Engineer: The target is a bacterial helix-turn-helix transcriptional regulator: MSKPIPRECSIADALDLVGERWTLLVVRELSHGVRRFDQIVRNTGTSRDILTVRLRKLEAVGAVRRELYSTRPPRYEYHLTPAGAELCDVLITLMQWGDKHLNPEDPPLRWQHSCGNTLEPEVVCRHCGEKAREGAHSPSGRGALTEPVRVGES

The starting design is an 89-residue minibinder: SILDGLEFDGEEQELDFVINGIPMSLMYFPDPDDPDLNYFIALVEDDDGNYYPFTISASKYEELEALLDRAAEENYSVEEIKAALAALQ

Computed backbone of the complex, before any changes:
Amino acid sequence: MSKPIPRECSIADALDLVGERWTLLVVRELSHGVRRFDQIVRNTGTSRDILTVRLRKLEAVGAVRRELYSTRPPRYEYHLTPAGAELCDVLITLMQWGDKHLNPEDPPLRWQHSCGNTLEPEVVCRHCGEKAREGAHSPSGRGALTEPVRVGES
Amino acid sequence: SILDGLEFDGEEQELDFVINGIPMSLMYFPDPDDPDLNYFIALVEDDDGNYYPFTISASKYEELEALLDRAAEENYSVEEIKAALAALQ
Repeated sequence: MSKPIPRECSIADALDLVGERWTLLVVRELSHGVRRFDQIVRNTGTSRDILTVRLRKLEAVGAVRRELYSTRPPRYEYHLTPAGAELCDVLITLMQWGDKHLNPEDPPLRWQHSCGNTLEPEVVCRHCGEKAREGAHSPSGRGALTEPVRVGES
Repeated sequence: SILDGLEFDGEEQELDFVINGIPMSLMYFPDPDDPDLNYFIALVEDDDGNYYPFTISASKYEELEALLDRAAEENYSVEEIKAALAALQ
């Protein structure tokens, strides 16, 4: 019996980076303007050995860059790149889900938006503005199911 | 020595270097209350892009420096460096 081949999936690839404990919380800190290693440790509660590894993985994929602010001795600040900053949209959506389902009475953090309202993010198709979840259909490509799936009728 | 850029003041530091094409970092973390608790994290990147941290007491600085110098002189592999750092923890 041959071993099954897992479906190819960009979500799975992203989780190899952000699916480890602490990684998205490191991104959160950087998105709030925290730049120093020691401050990131304090705000996330992770260990220094874990943070070292997480920052290097984020740097290796181009989501984070280091900036030298002292040469003798060498000291660095950490920044999101434009690619890393796109993970902030993931964080905002994740926070909304957590607020709704895990903290419905008293969400710990709210953002104001430049439109004048409390931020309420929604994932839409950019072509039509409909909710992406409600209109998405007919997956294709190498990550699609390998056998035809008939939608359950009735 | 590979570690000549470090200054053991009261603040943390991060030094990047390469041994035999193997990317490495050494981070120094001073303890604000007890210098006997100062430590390093040595980070090794393997051929597959995996990262391996090793926590080493700063009291072993001379042993760490000798290890890294020997690794460069004797062309240690990634696995030999990891084993030597693990033995120093």

How does it sit on the target?

Analyst: Every structure and binding outcome here is a computational prediction rather than a measurement. The binder lays its strands against a surface rich in arginine. On its first strand, Glu14 and Asp16 form salt bridges with the target's Arg56 and Arg66, while Asp9 and Glu11, in the preceding loop, pair with the target's Arg75. From the other strands, Met27, Phe29, Tyr39, Ile41, Leu43, Tyr51 and Pro53 rest against the target's helices.

Engineer: Is the E14D variant a stronger binder?

Analyst: No, it's predicted to be weaker than the start. Aspartate keeps the salt bridges to the target's Arg56 and Arg66, the backbone hydrogen bond with Pro74 and the contact with Tyr76. Being one carbon shorter, it loses the hydrogen bond to the target's Tyr78 and the packing against Arg66. Charge alone seems insufficient here.

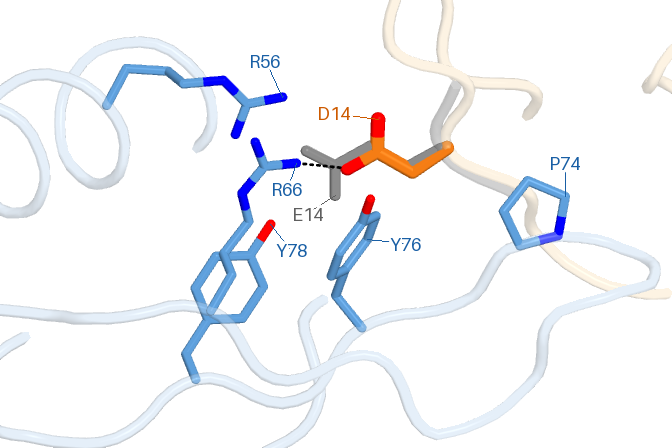
E14D is shown with the old side chain in gray, the new one in orange, and target residues Arg56, Arg66, Pro74, Tyr76 and Tyr78 in blue. The close-ups each come from a single predicted structure, whose polar contacts are dashed; some don't hold up in repeat predictions, and the text doesn't count them.

Engineer: Tell me whether Y51F affects how the binder binds the target.

Analyst: It doesn't appear to in the predictions, so the start remains the current lead. On the fourth strand, either ring lies against the target's Val53, Arg56 and Lys57, which suggests that the tyrosine hydroxyl adds little.

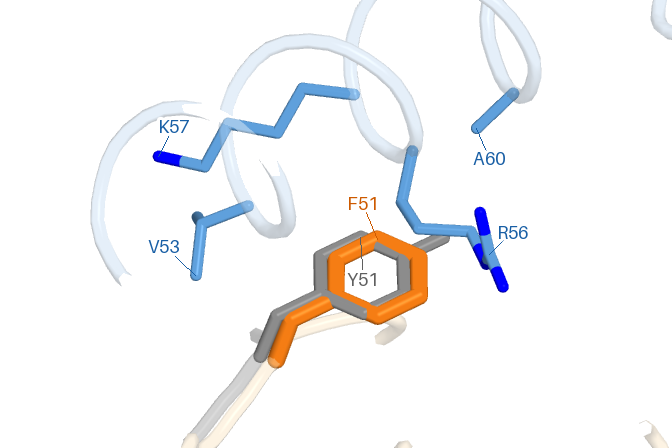
Y51F is shown with target residues Val53, Arg56, Lys57 and Ala60.

Engineer: Is E14M harmful or helpful?

Analyst: Harmful, the predictions suggest. Methionine still leans on the target's Arg66, but the salt bridges, the hydrogen bonds to Pro74 and Tyr78, and the contact with Tyr76 all disappear. A long side chain without a carboxylate seems a poor match for this charged site.

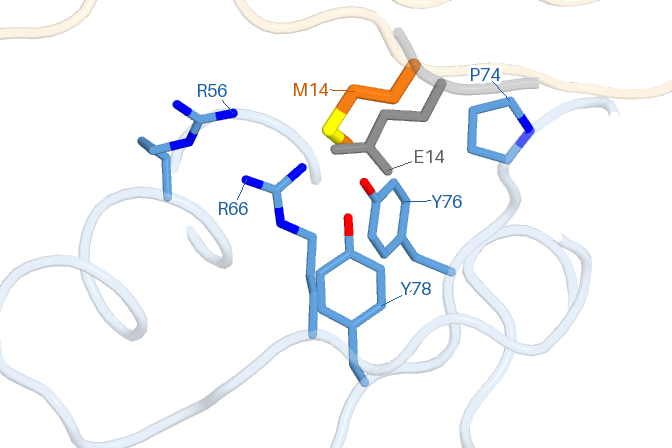
E14M is shown among target residues Arg56, Arg66, Pro74, Tyr76 and Tyr78.

Engineer: Does Y51K make a stronger binder?

Analyst: No, it's predicted to be far weaker. Tyr51 covers the target's Val53, Arg56 and Lys57, whereas the lysine design can't be placed reliably, so its contacts are unknown. Plausibly, it suffers from losing a broad ring and from putting a positive charge beside two basic residues.

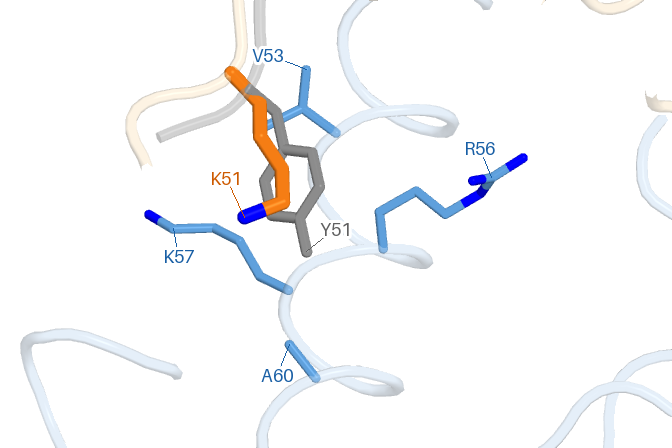
Y51K is shown with target residues Val53, Arg56, Lys57 and Ala60.

Engineer: Tell me whether E14G affects binding.

Analyst: It seems to: modelled binding weakens, and Glu14 stays. Glycine keeps only the backbone hydrogen bond with the target's Pro74. The binder's Glu12 gains a hydrogen bond to the backbone of the target's Asp38, but that apparently doesn't make up for the missing side chain.

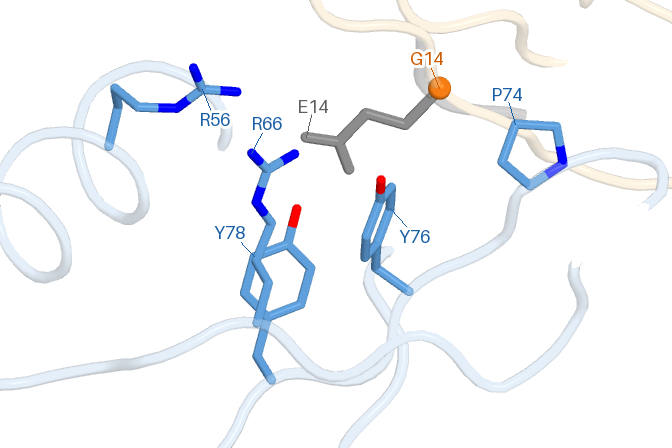
E14G is shown among target residues Arg56, Arg66, Pro74, Tyr76 and Tyr78.

Engineer: Is Q13S harmful or helpful?

Analyst: Helpful, by prediction, and this design becomes the current lead. On the first strand, serine touches the target's Pro73 just as glutamine does. In the nearby binder loop, Asp9 comes into contact with Pro73 while Glu7 leaves it. The smaller side chain may let that loop settle differently, but the contacts don't clearly explain the gain.

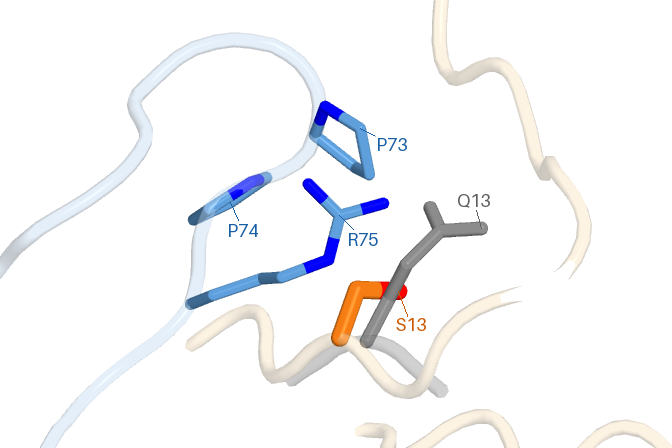
Q13S is shown beside target residues Pro73, Pro74 and Arg75.

Engineer: With Ser13 carried forward, is the E11A variant a stronger binder?

Analyst: No, it's expected to be much weaker than the current lead. Alanine in this loop still touches the target's Arg75 but can't form glutamate's salt bridge. A new contact between the binder's Ser13 and the target's Pro74 doesn't compensate, so the charge pair looks important.

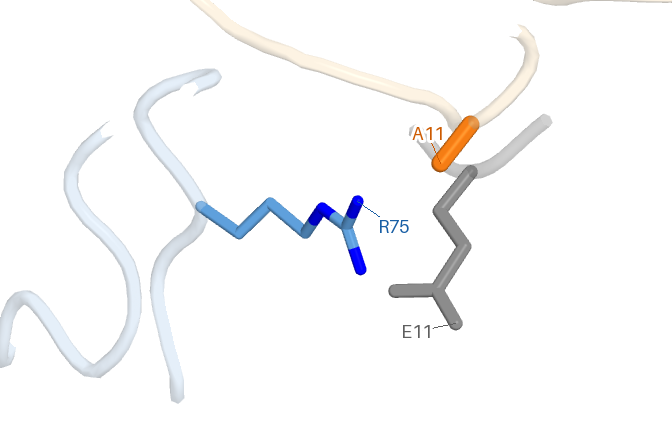
E11A is shown beside the target's Arg75.

Engineer: Tell me whether Y51F affects binding now that Ser13 is present.

Analyst: It doesn't appear to: computed binding is about the same, and Tyr51 stays. Phenylalanine again preserves the contacts with the target's Val53, Arg56 and Lys57, consistent with the ring doing the work.

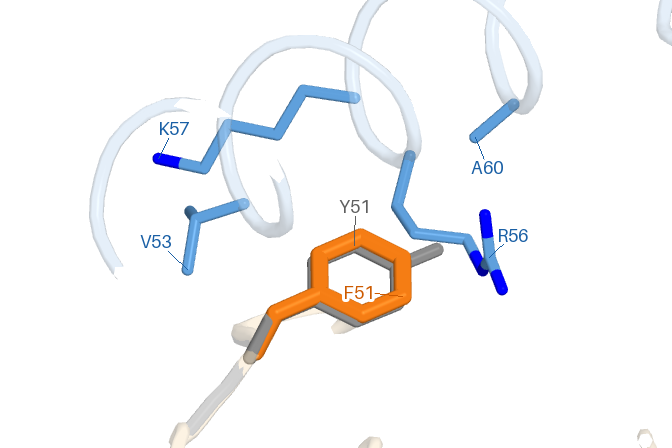
Y51F is shown with target residues Val53, Arg56, Lys57 and Ala60.

Engineer: Does I41A harm or help?

Analyst: It harms predicted binding greatly. Isoleucine on the third strand fits against the target's Arg48 and Asp49, while alanine only grazes Asp49. The binder's Thr55 gains a hydrogen bond to that aspartate, and its Asp9 loses contact with the target's Pro73. Removing the branched side chain probably leaves a gap that the new polar contact can't offset.

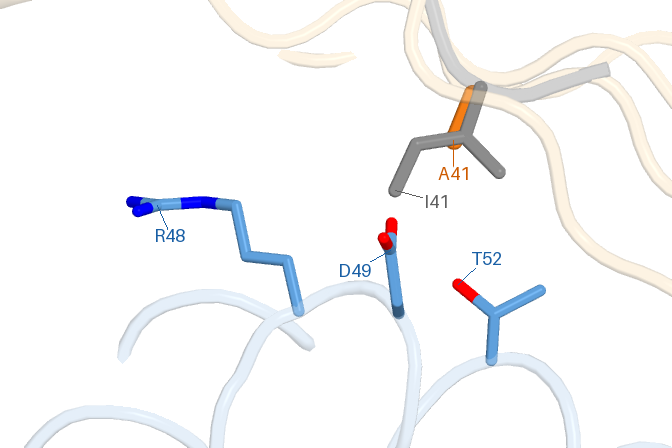
I41A is shown with target residues Arg48, Asp49 and Thr52.

Engineer: Is the Y39E variant a stronger binder?

Analyst: Yes, it's predicted to be stronger. In the Ser13 design, Tyr39 on the third strand only brushes the target's Arg48, whereas glutamate forms a salt bridge with it. The binder's Ile41 also gains contact with the target's Thr52. Trading a marginal contact for a complementary charge is the likely benefit. The current lead now carries both Q13S and Y39E.

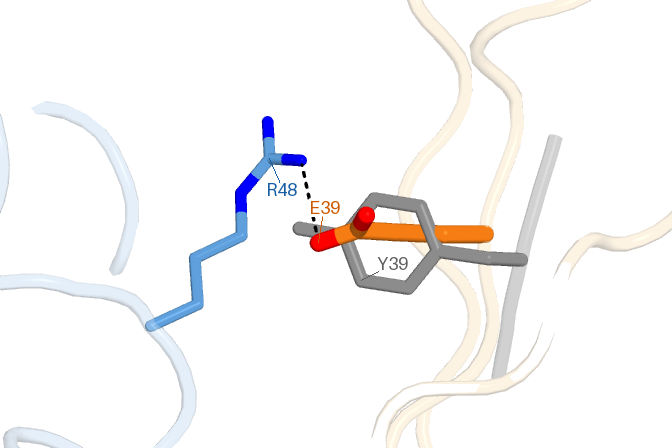
Y39E is shown beside the target's Arg48.

Engineer: Tell me whether Y76W, at the binder's own Tyr76, affects binding.

Analyst: It doesn't appear to in the predictions, so the replacement isn't kept. Neither tyrosine nor tryptophan makes lasting contact with the target from this loop, so the larger ring presumably has nothing to engage.

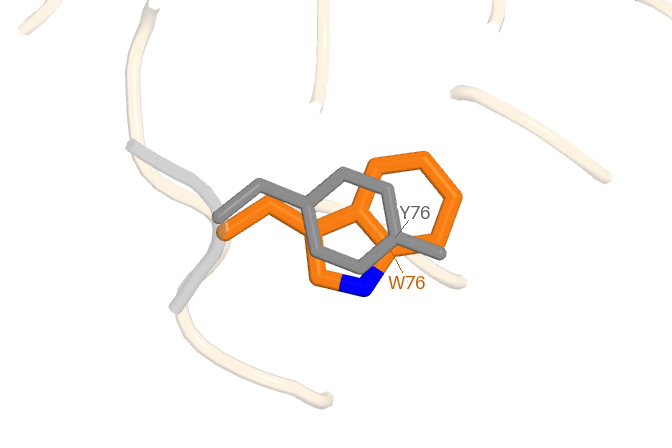
Y76W is shown on the binder, with no target residue close enough to draw.

Engineer: Is E73A harmful or helpful?

Analyst: Neither, apparently: modelled binding matches the current lead, which stands. This position in the binder's first helix has no stable contact with the target before or after. Unlike the binder's Glu11, this glutamate has no partner across the interface to lose.

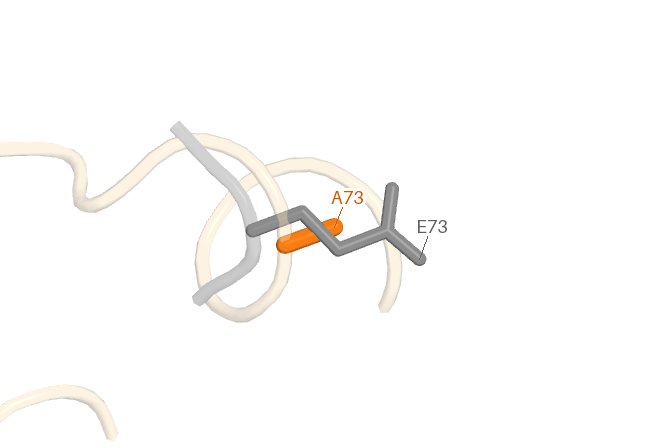
E73A is shown, with no target residue near enough to include.

Engineer: Does G5A give a stronger binder?

Analyst: No, it's predicted to bind about as well, and Gly5 stays. Glycine in this loop has no persistent target contact, and alanine only skims the target's Pro73 and Pro74. Elsewhere, the binder's Glu7, Leu15 and Phe29 pick up contacts with the target's Pro73, Pro74 and Asp38, respectively. Extra contacts needn't mean a better design.

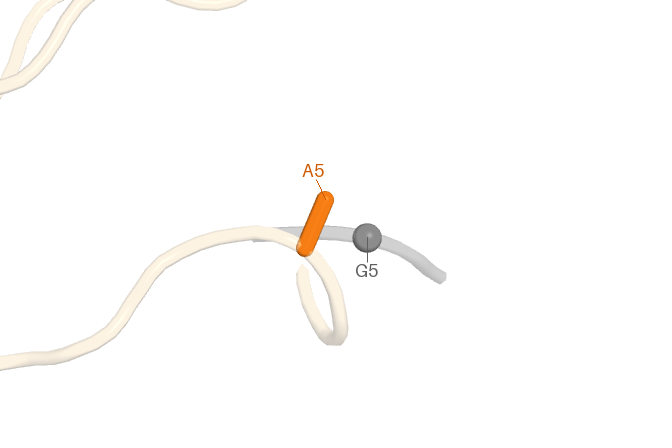
G5A is shown, with no target residue close enough to draw.

Engineer: Tell me whether Y51F affects binding alongside Ser13 and Glu39.

Analyst: It isn't predicted to, and the current lead is unchanged. Both rings meet the target's Val53, Arg56 and Lys57. Arginine and lysine have hydrocarbon stretches beneath their charged tips, which, together with valine, may explain why either aromatic suits this patch.

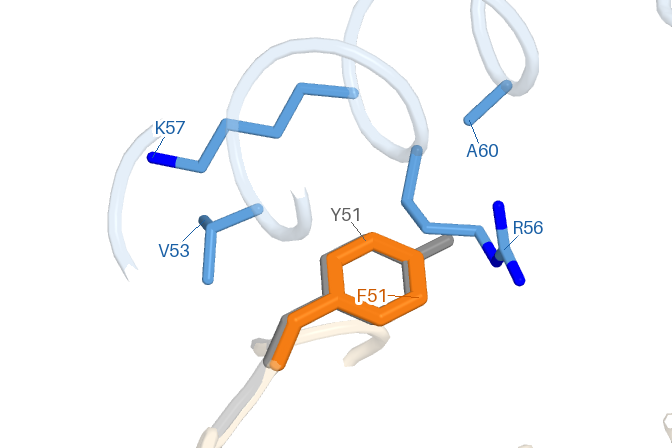
Y51F is shown with target residues Val53, Arg56, Lys57 and Ala60.

Engineer: Is R70K harmful or helpful?

Analyst: Neither, according to the predictions, so Arg70 stays. The replacement preserves a positive charge in the binder's first helix, where neither side chain holds a contact with the target.

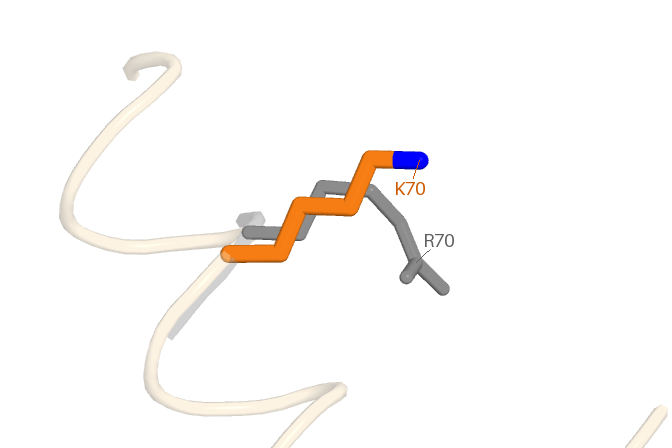
R70K is shown, with no target residue near enough to include.

Engineer: Which design is best overall?

Analyst: The one carrying Q13S and Y39E, which has a confidently modelled interface and is predicted to bind far better than the start: SILDGLEFDGEESELDFVINGIPMSLMYFPDPDDPDLNEFIALVEDDDGNYYPFTISASKYEELEALLDRAAEENYSVEEIKAALAALQ

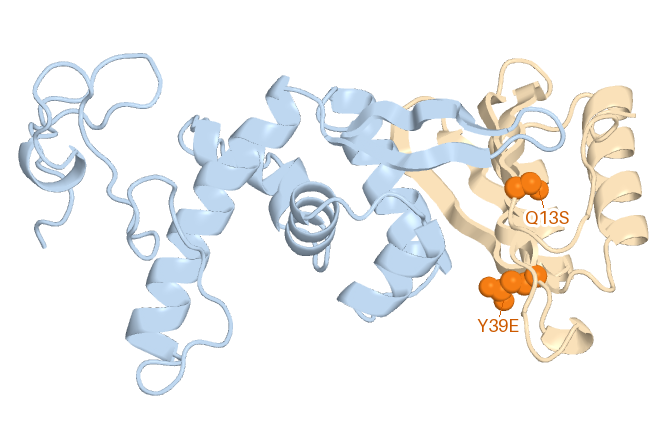
The final complex is shown with the target in pale blue, the binder in pale orange, and the Q13S and Y39E side chains as orange spheres.

Engineer: What does this target want from a binder?

Analyst: The predictions favor acidic side chains facing its arginines: the binder's Asp9 and Glu11 at Arg75, Glu14 and Asp16 at Arg56 and Arg66, and Glu39 at Arg48. At binder position 14, glutamate beats aspartate, methionine and glycine, probably because it supplies both reach and charge.

They also favor nonpolar bulk against the target's helices, with isoleucine at binder position 41 and either tyrosine or phenylalanine at 51. The binder's Met27, Phe29, Leu43 and Pro53 extend that packing, and its Ser25 hydrogen-bonds to the target's Arg56, though these, like Asp9 and Asp16, are untested by replacement. Serine is preferred to glutamine at 13, for unclear reasons.

The replacements at binder positions 5, 70, 73 and 76 make little difference. Above all, the predictions argue against stripping the charge from Glu11, shrinking Ile41 to alanine, or exchanging the ring at 51 for lysine.